# Designing a minibinder against LolB

The target is the outer-membrane lipoprotein LolB from Alphaproteobacteria.

Target sequence: MPARSSSPTAHQIDWLRRGLGQPGGKLPLFDEKGQEIDRRTVRSCLKAGWAEPWFANPLKPDWLVCKLTDQGRAVIAD

Starting binder: GLITEAELNRRMAEALELALKQIDKAPPKFRKKMRRVIKKYLKLAKKGKITFKSFLKALGDVMPYIVSYEMNDVADRLMELSKEVMAKAAAQ

Modelled complex:
């Protein structure tokens, strides 16, 4: 049996939940305080398959728009 | 066909005007800054001065606000423009 993914951290859950009510599952780049979402949170959710790239800007390679995947929807439904 | 700079500027201006109509979706303390950034690029687009390269810089400045504050119709328009700009670059 393949190894299971880790359970999401609170920061990951908070970010992924922001996509639940969005058309296409788009995820924000700023939090409610106007600060950029922690890149570690974004990168780890991408690695886990809970988010995937939706748009990337080659002039800003560290900046990337993501969307919620079906796996991400399932993991935050728990 | 591949997008021209004239089409880029027209569609960019349309998208940015739509964003200005939705500025109240942003938290109040960020609206003045967002409006200033959006109007800067809108003015350039109305003058036909957005190039394919400067479009990518404009996206970097505005898209974080557009996506973060649920201006989804604007986000979709800018994404389509981005895909078309990339297709033009790949054909060169």
């Amino acid at each position: 049996m393949p190894a299971r993914s880790s359970s999401p951290t609170a920061h990951q859950i908070d970010w992924l939940r922001r996509g639940l009510g969005q058309p296409g599952g788009k995820l924000p780049l700023f939090d409610e305080k106007g600060q950029e979402i922690d890149r570690r949170t974004v990168r780890s959710c991408l690695k886990a398959g809970w988010a995937e790239p939706w748009f990337a800007n080659p002039l800003k390679p560290d900046w990337l728009v993501c969307k919620l995947t079906d796996q991400g929807r399932a993991v935050i439904a728990d | 066909g591949l997008i021209t700079e004239a089409e880029l500027n027209r569609r960019m201006a349309e998208a940015l005007e739509l964003a200005l109509k939705q500025i109240d979706k942003a938290p109040p303390k960020f609206r003045k800054k967002m409006r200033r950034v959006i109007k800067k690029y809108l003015k350039l687009a109305k003058k036909g001065k957005i190039t394919f390269k400067s479009f990518l810089k404009a996206l970097g400045d505005v898209m974080p606000y557009i996506v973060s504050y649920e201006m989804n119709d604007v986000a979709d328009r800018l994404m389509e423009l981005s895909k078309e700009v990339m297709a033009k670059a790949a054909a060169q």

All structures and binding effects described here are computed predictions, not measurements.

1. The reference, meaning the best design so far, is initially the starting binder, which has no reliable placement on LolB. How would you rate glutamine in place of Ser68 and tryptophan in place of Tyr69, both in the binder's third helix? Prediction: most likely harmful to binding. Both side chains grow, but this candidate also lacks a settled position, so no contact explains the loss.

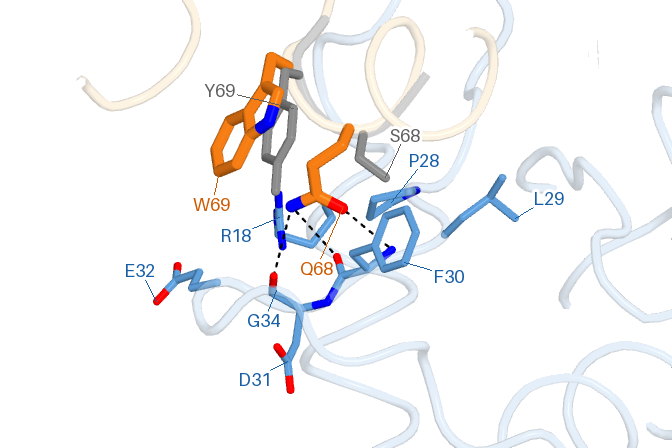
Binder Gln68 and Trp69 with target Pro28, Leu29 and Phe30; in close-ups, old side chains are gray, new ones orange and target residues blue. Dashes in these pictures mark polar contacts in a single prediction; some don't hold up in repeat predictions, and the text doesn't count them.

2. With serine in place of Met63 and glutamate in place of Ser68, two third-helix residues with no established partners, does the binder gain or lose affinity? Prediction: it loses affinity relative to the reference. The helix gives up a hydrophobic side chain and acquires a negative charge, but its placement stays uncertain, as does the cause.

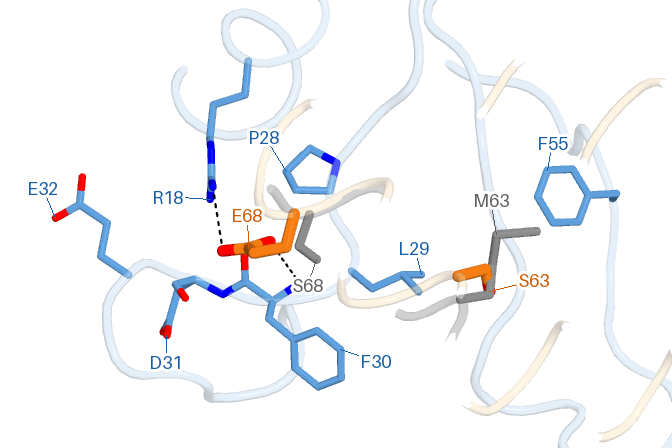
Binder Ser63 and Glu68, shown with target Leu29, Phe30 and Phe55.

3. This candidate has glutamate in place of Lys29 in the second helix and asparagine in place of Gly60 in the third. Neither original residue has dependable contacts. Is the binder likely to become stickier? Prediction: no, likely less sticky. Reversing one charge and adding an amide side chain yields no trustworthy complex from which to read a reason.

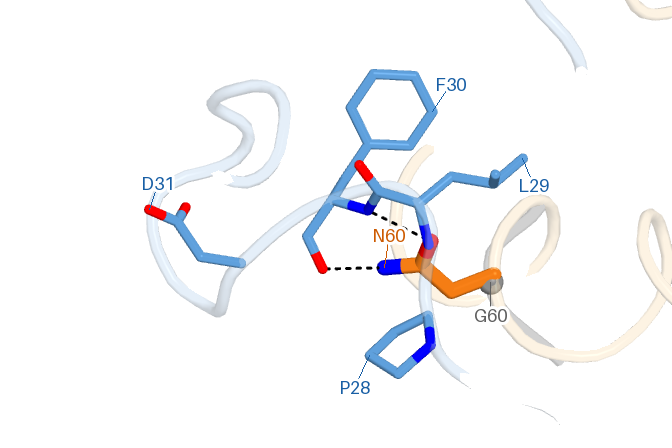
Asparagine in place of binder Gly60, with target Pro28 through Asp31 and the old binder overlaid on the new pose.

4. Which way does binding move with phenylalanine in place of Pro64 and leucine in place of Ser68, third-helix residues whose partners are unresolved? Prediction: downward, as binding deteriorates. Larger hydrophobic groups can help when they have a matching surface to bury against, but the model finds no convincing site for this candidate, and the loss goes unexplained.

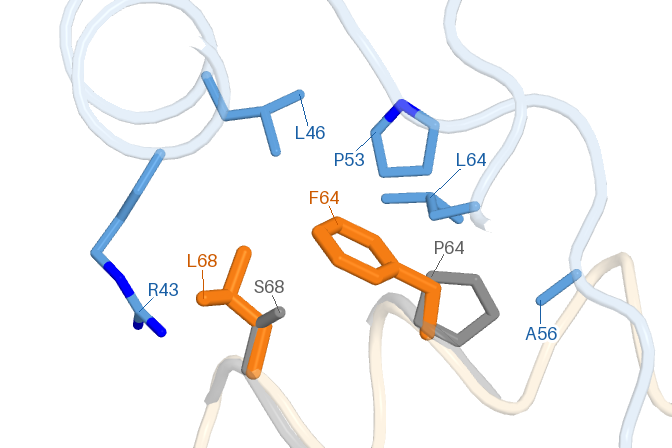
Binder Phe64 and Leu68 with target Arg43, Leu46 and Pro53, the old binder overlaid on the new pose.

5. Take aspartate in place of the binder's Phe30, tryptophan in place of Ser68, serine in place of Glu70 and tryptophan in place of Met79. These span three helices and a loop, all without assignable contacts. Will the target be bound less tightly? Prediction: yes, less tightly. The complex remains ill defined, and the four effects cannot be separated.

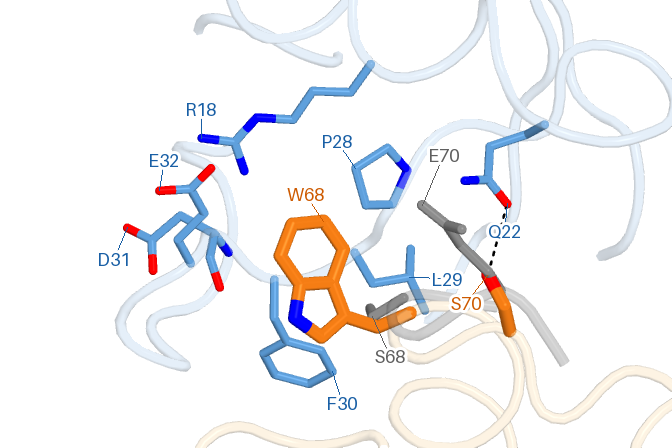
Binder Trp68 and Ser70, shown with target Gln22, Pro28 and Phe30.

6. How would you rate leucine in place of Val67 in the third helix and aspartate in place of Asn72 in the fourth, neither of which has a reliable partner? Prediction: most likely harmful to binding. The docking is again too uncertain to suggest why, and the starting binder remains the reference.

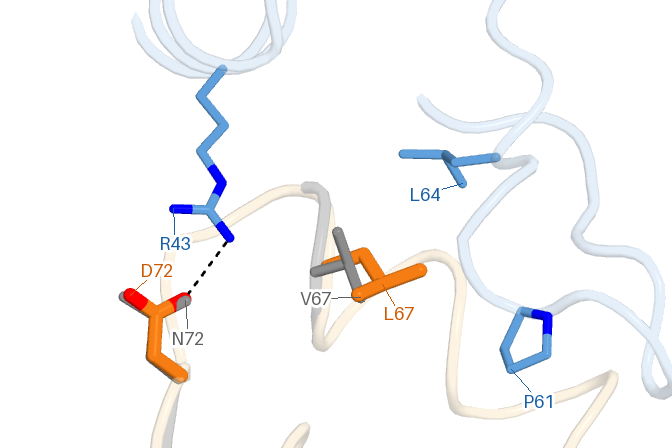
Binder Leu67 and Asp72 with target Arg43, Pro61 and Leu64, the old binder overlaid on the new pose.

7. Consider lysine in place of Leu56 and phenylalanine in place of Asp61 in the third helix, lysine in place of Glu70 in the following loop, and asparagine in place of Ser82 in the fourth helix. None of the originals has defined contacts. Is affinity gained or lost? Prediction: it is gained, and this candidate becomes the reference. The binder now takes a definite position, with Phe61 against target Asn57, Leu59 and Lys60, and Lys70 against target Gln22. Binder Asn82 only grazes target Phe55, and Lys56 has no lasting partner. The new ring plausibly offers a nonpolar surface that aspartate cannot, though the credit belongs to the four replacements together.

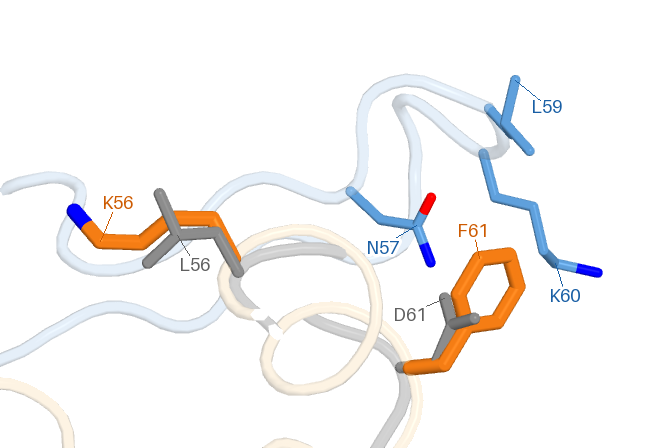
Binder Phe61 and Lys56 with target Asn57, Leu59 and Lys60, the old binder overlaid on the new pose.

8. Binder Tyr65, in the third helix, rests against target Phe30 and Trp63, while Met86, in the fourth, makes no consistent contact. Which way does binding move with phenylalanine in place of Tyr65 and glutamine in place of Met86? Prediction: sharply upward, and both replacements enter the reference. Phe65 meets the same two aromatic residues, and Gln86 has no regular partner either. Removing the hydroxyl may avoid the cost of burying a polar group between rings, but the contacts do not establish this, and Gln86 could contribute indirectly.

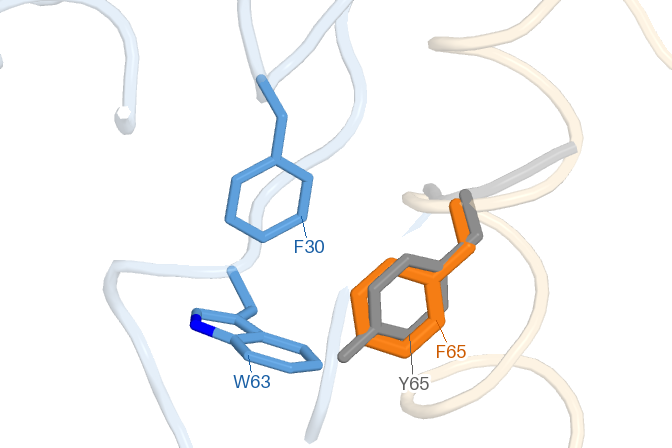
Phenylalanine in place of binder Tyr65, with target Phe30 and Trp63.

9. Binder Phe65 lies against target Phe30 and Trp63, and Met79, in the fourth helix, against target Trp54 and Phe55. Do tyrosine in place of Phe65 and asparagine in place of Met79 make the binder stickier? Prediction: no, likely less sticky. Tyr65 keeps both partners, but Asn79 reaches only Trp54, and the binder's Phe30 and Tyr69 stop packing against target Phe30. A salt bridge forms between binder Asp76 and target Lys26, apparently too little compensation for the lost nonpolar contact.

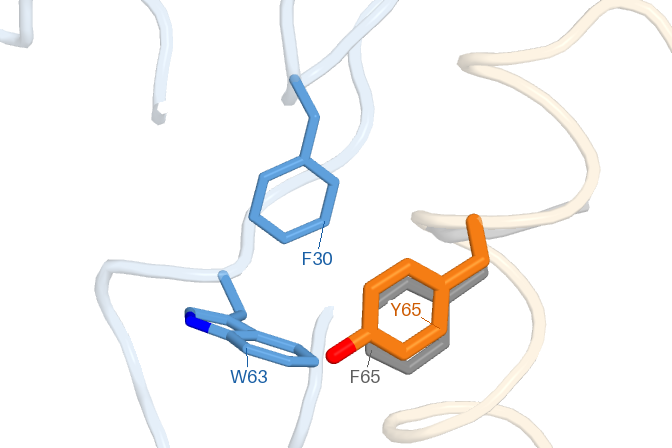
Tyrosine in place of binder Phe65, with target Phe30 and Trp63.

10. Binder Lys53 sits in a loop without a persistent partner, and binder Leu59, in the third helix, touches target Phe55. Will the target be bound less tightly with arginine in place of Lys53 and isoleucine in place of Leu59? Prediction: no, more tightly, so both are carried forward. Ile59 still touches Phe55, and Arg53 finds no stable contact. Isoleucine branches closer to the backbone and may fit the ring better, but the unchanged partners leave the cause open.

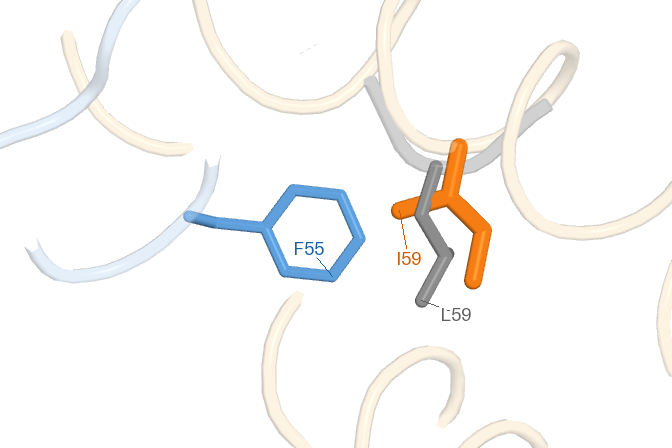
Isoleucine in place of binder Leu59, with target Phe55.

11. This candidate has serine in place of Thr4, alanine in place of Pro64, tyrosine in place of Phe65 and asparagine in place of Met79. Thr4 is a loop residue with no regular contact, whereas Pro64 nestles among target Leu29, Phe30, Trp63 and Val65. Phe65 meets target Phe30 and Trp63, and Met79 meets target Trp54 and Phe55. How would you rate the set? Prediction: most likely very harmful to binding. Ala64 loses Leu29 and Val65, Tyr65 loses Trp63, and Asn79 loses Phe55, while Ser4 stays unengaged. Thinner hydrophobic packing probably outweighs the gains elsewhere, including a salt bridge from binder Asp76 to target Lys26.

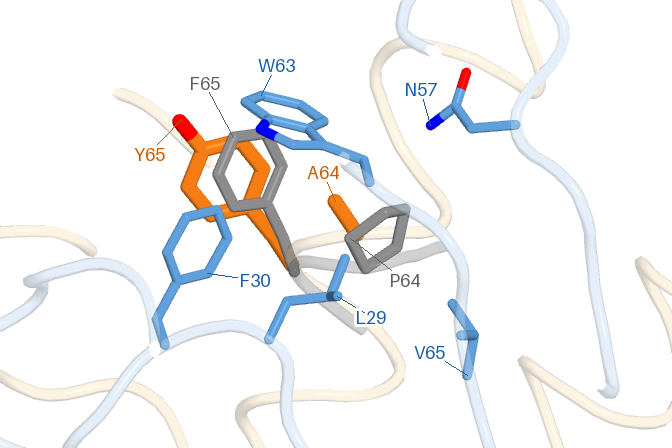
Binder Ala64 and Tyr65, shown with target Leu29, Phe30, Trp63 and Val65.

12. Binder Gly60 forms a hydrogen bond through its backbone to target Asn57. Binder Ser68 fits against target Pro28 and Phe30 and hydrogen bonds to the backbone of target Leu29 and Phe30. Do serine in place of Gly60 and arginine in place of Ser68 raise or lower affinity? Prediction: they lower it greatly. The binder no longer has a credible placement. Both sites may be too cramped for larger residues, and arginine lacks serine's short hydroxyl arm, but either replacement could be responsible.

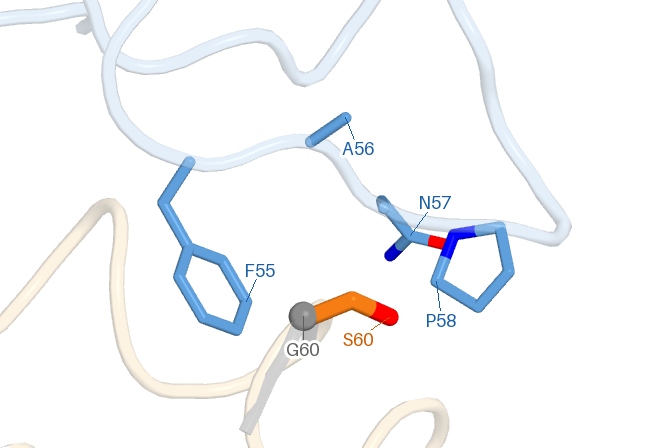
Serine in place of binder Gly60, with target Phe55 through Pro58 and the candidate overlaid on the earlier pose.

13. Take aspartate in place of Phe61, tyrosine in place of Phe65, glycine in place of Lys70 and glutamine in place of Met79. In the reference, Phe61 covers target Asn57, Leu59 and Lys60; Phe65 meets target Phe30 and Trp63; Lys70 touches target Gln22; and Met79 spans target Trp54 and Phe55. Is this candidate stickier? Prediction: no, likely far less sticky. Asp61 forms a salt bridge with Lys60, Tyr65 keeps its partners, and Gly70 scarcely reaches Gln22. Gln79 touches Trp54 and hydrogen bonds to its backbone, but loses Phe55. New polar bonds, which must compete with water, seem a poor exchange for the lost packing.

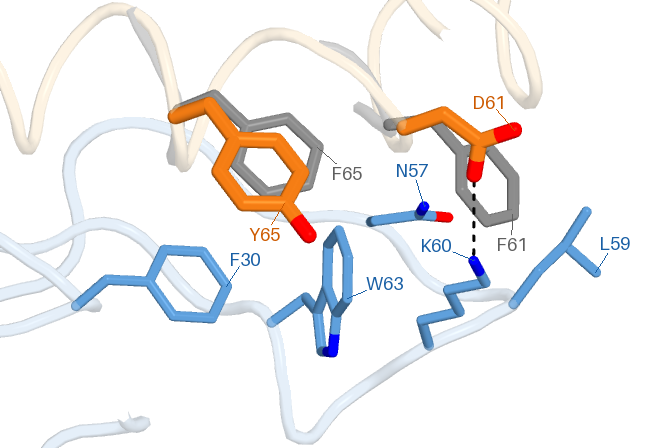
Binder Asp61 and Tyr65, shown with target Phe30, Lys60 and Trp63.

14. Binder Lys57 touches target Leu59, and binder Asn72 touches target Pro23. Binder Pro64 and Phe65 share target Phe30 and Trp63, the proline also reaching target Leu29 and Val65. Which way does binding move with threonine in place of Lys57, serine in place of Pro64, valine in place of Phe65 and tryptophan in place of Asn72? Prediction: downward. The binder shifts, and Trp72 hydrogen bonds to target Gln22 while lying against target Pro23, Lys26 and Val65. However, Thr57 only brushes Leu59, Ser64 meets just target Lys60 and Trp63, and the binder's Val65 has no lasting contact. The smaller residues probably give up more than the tryptophan adds.

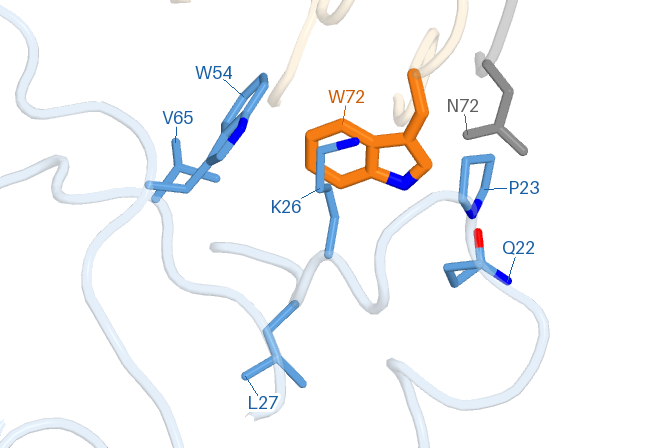
Tryptophan in place of binder Asn72, with target Gln22, Pro23, Lys26 and Val65.

15. The binder's own Phe30, in the second helix, leans on target Phe30 and Gly34, while Met79 covers target Trp54 and Phe55. Will the target be bound less tightly with histidine in place of Phe30 and asparagine in place of Met79? Prediction: yes, less tightly. His30 touches Gly34 and hydrogen bonds to its backbone but leaves target Phe30, and Asn79 again misses Phe55. Binder Phe61 also loses target Leu59 and Lys60. Reduced packing is a likely cause, though neither replacement is tested alone.

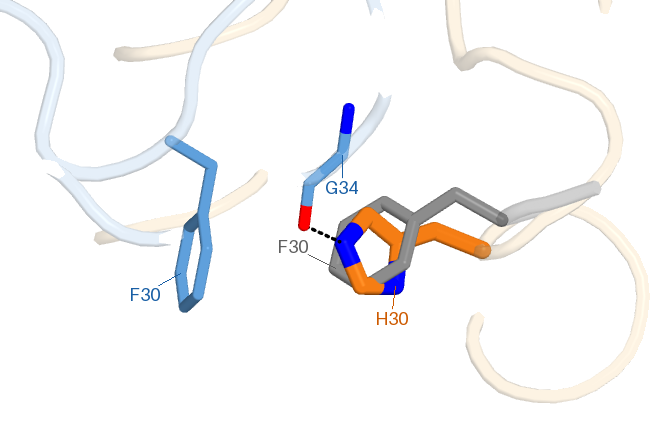
Histidine in place of binder Phe30, with target Phe30 and Gly34.

16. Binder Lys57 lies against target Leu59, and Ser68 tucks against target Pro28 and Phe30 while bonding to the target's backbone. How would you rate tryptophan in place of Lys57 and valine in place of Ser68? Prediction: most likely very harmful to binding. The model can no longer place the binder reliably. Valine cannot make serine's side-chain hydrogen bonds, which may explain the loss, although the bulky tryptophan could also interfere.

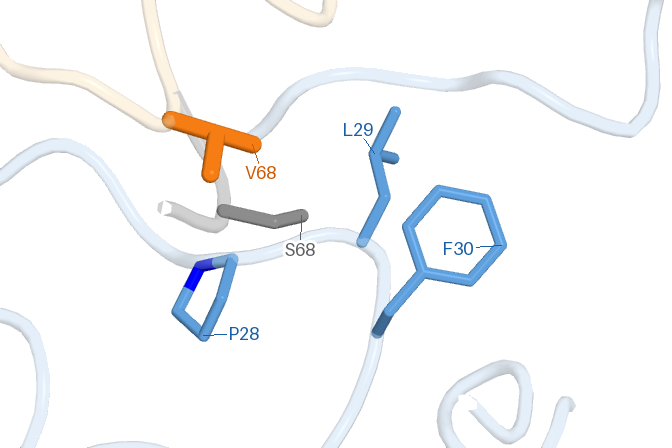
Valine in place of binder Ser68, with target Pro28, Leu29 and Phe30.

The best design overall is candidate 10, predicted to bind far better than the start and with a confidently modelled interface. It carries Arg53, Lys56, Ile59, Phe61, Phe65, Lys70, Asn82 and Gln86.

Final binder: GLITEAELNRRMAEALELALKQIDKAPPKFRKKMRRVIKKYLKLAKKGKITFRSFKKAIGFVMPFIVSYKMNDVADRLMELNKEVQAKAAAQ

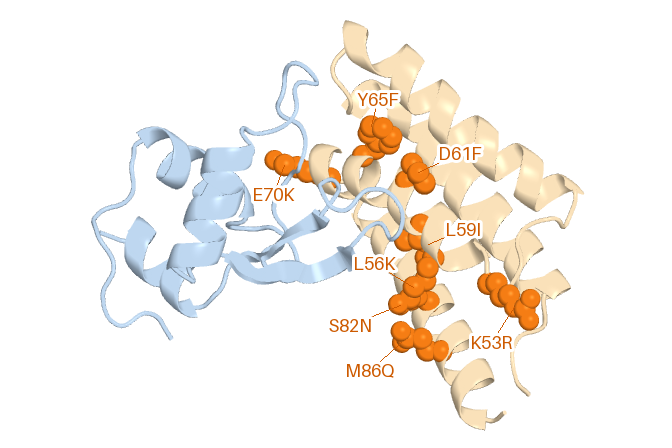
The final complex, with the target pale blue, the binder pale orange and side chains that differ from the start as orange spheres.

The predictions favor a binder whose third helix lays nonpolar side chains across LolB's loops and strands. That means isoleucine at 59 against target Phe55, phenylalanine at 61 against target Asn57, Leu59 and Lys60, and proline at 64 and phenylalanine at 65 against target Phe30 and Trp63. Between and beside these, they favor small residues that hydrogen bond at close range: glycine at 60 and serine at 68. Binder Phe30 and Met79 extend the packing to target Phe30 and to target Trp54 and Phe55 respectively, while binder Val67, Tyr69, Lys70 and Asn72 add supporting contacts.

Since replacements always come in groups, each preference is an inference. Taken together, the predictions argue against enlarging binder positions 60 or 68, replacing Pro64, shrinking Phe65, or putting more polar residues at 30, 61, 65 or 79, even when the exchange brings a new hydrogen bond or salt bridge.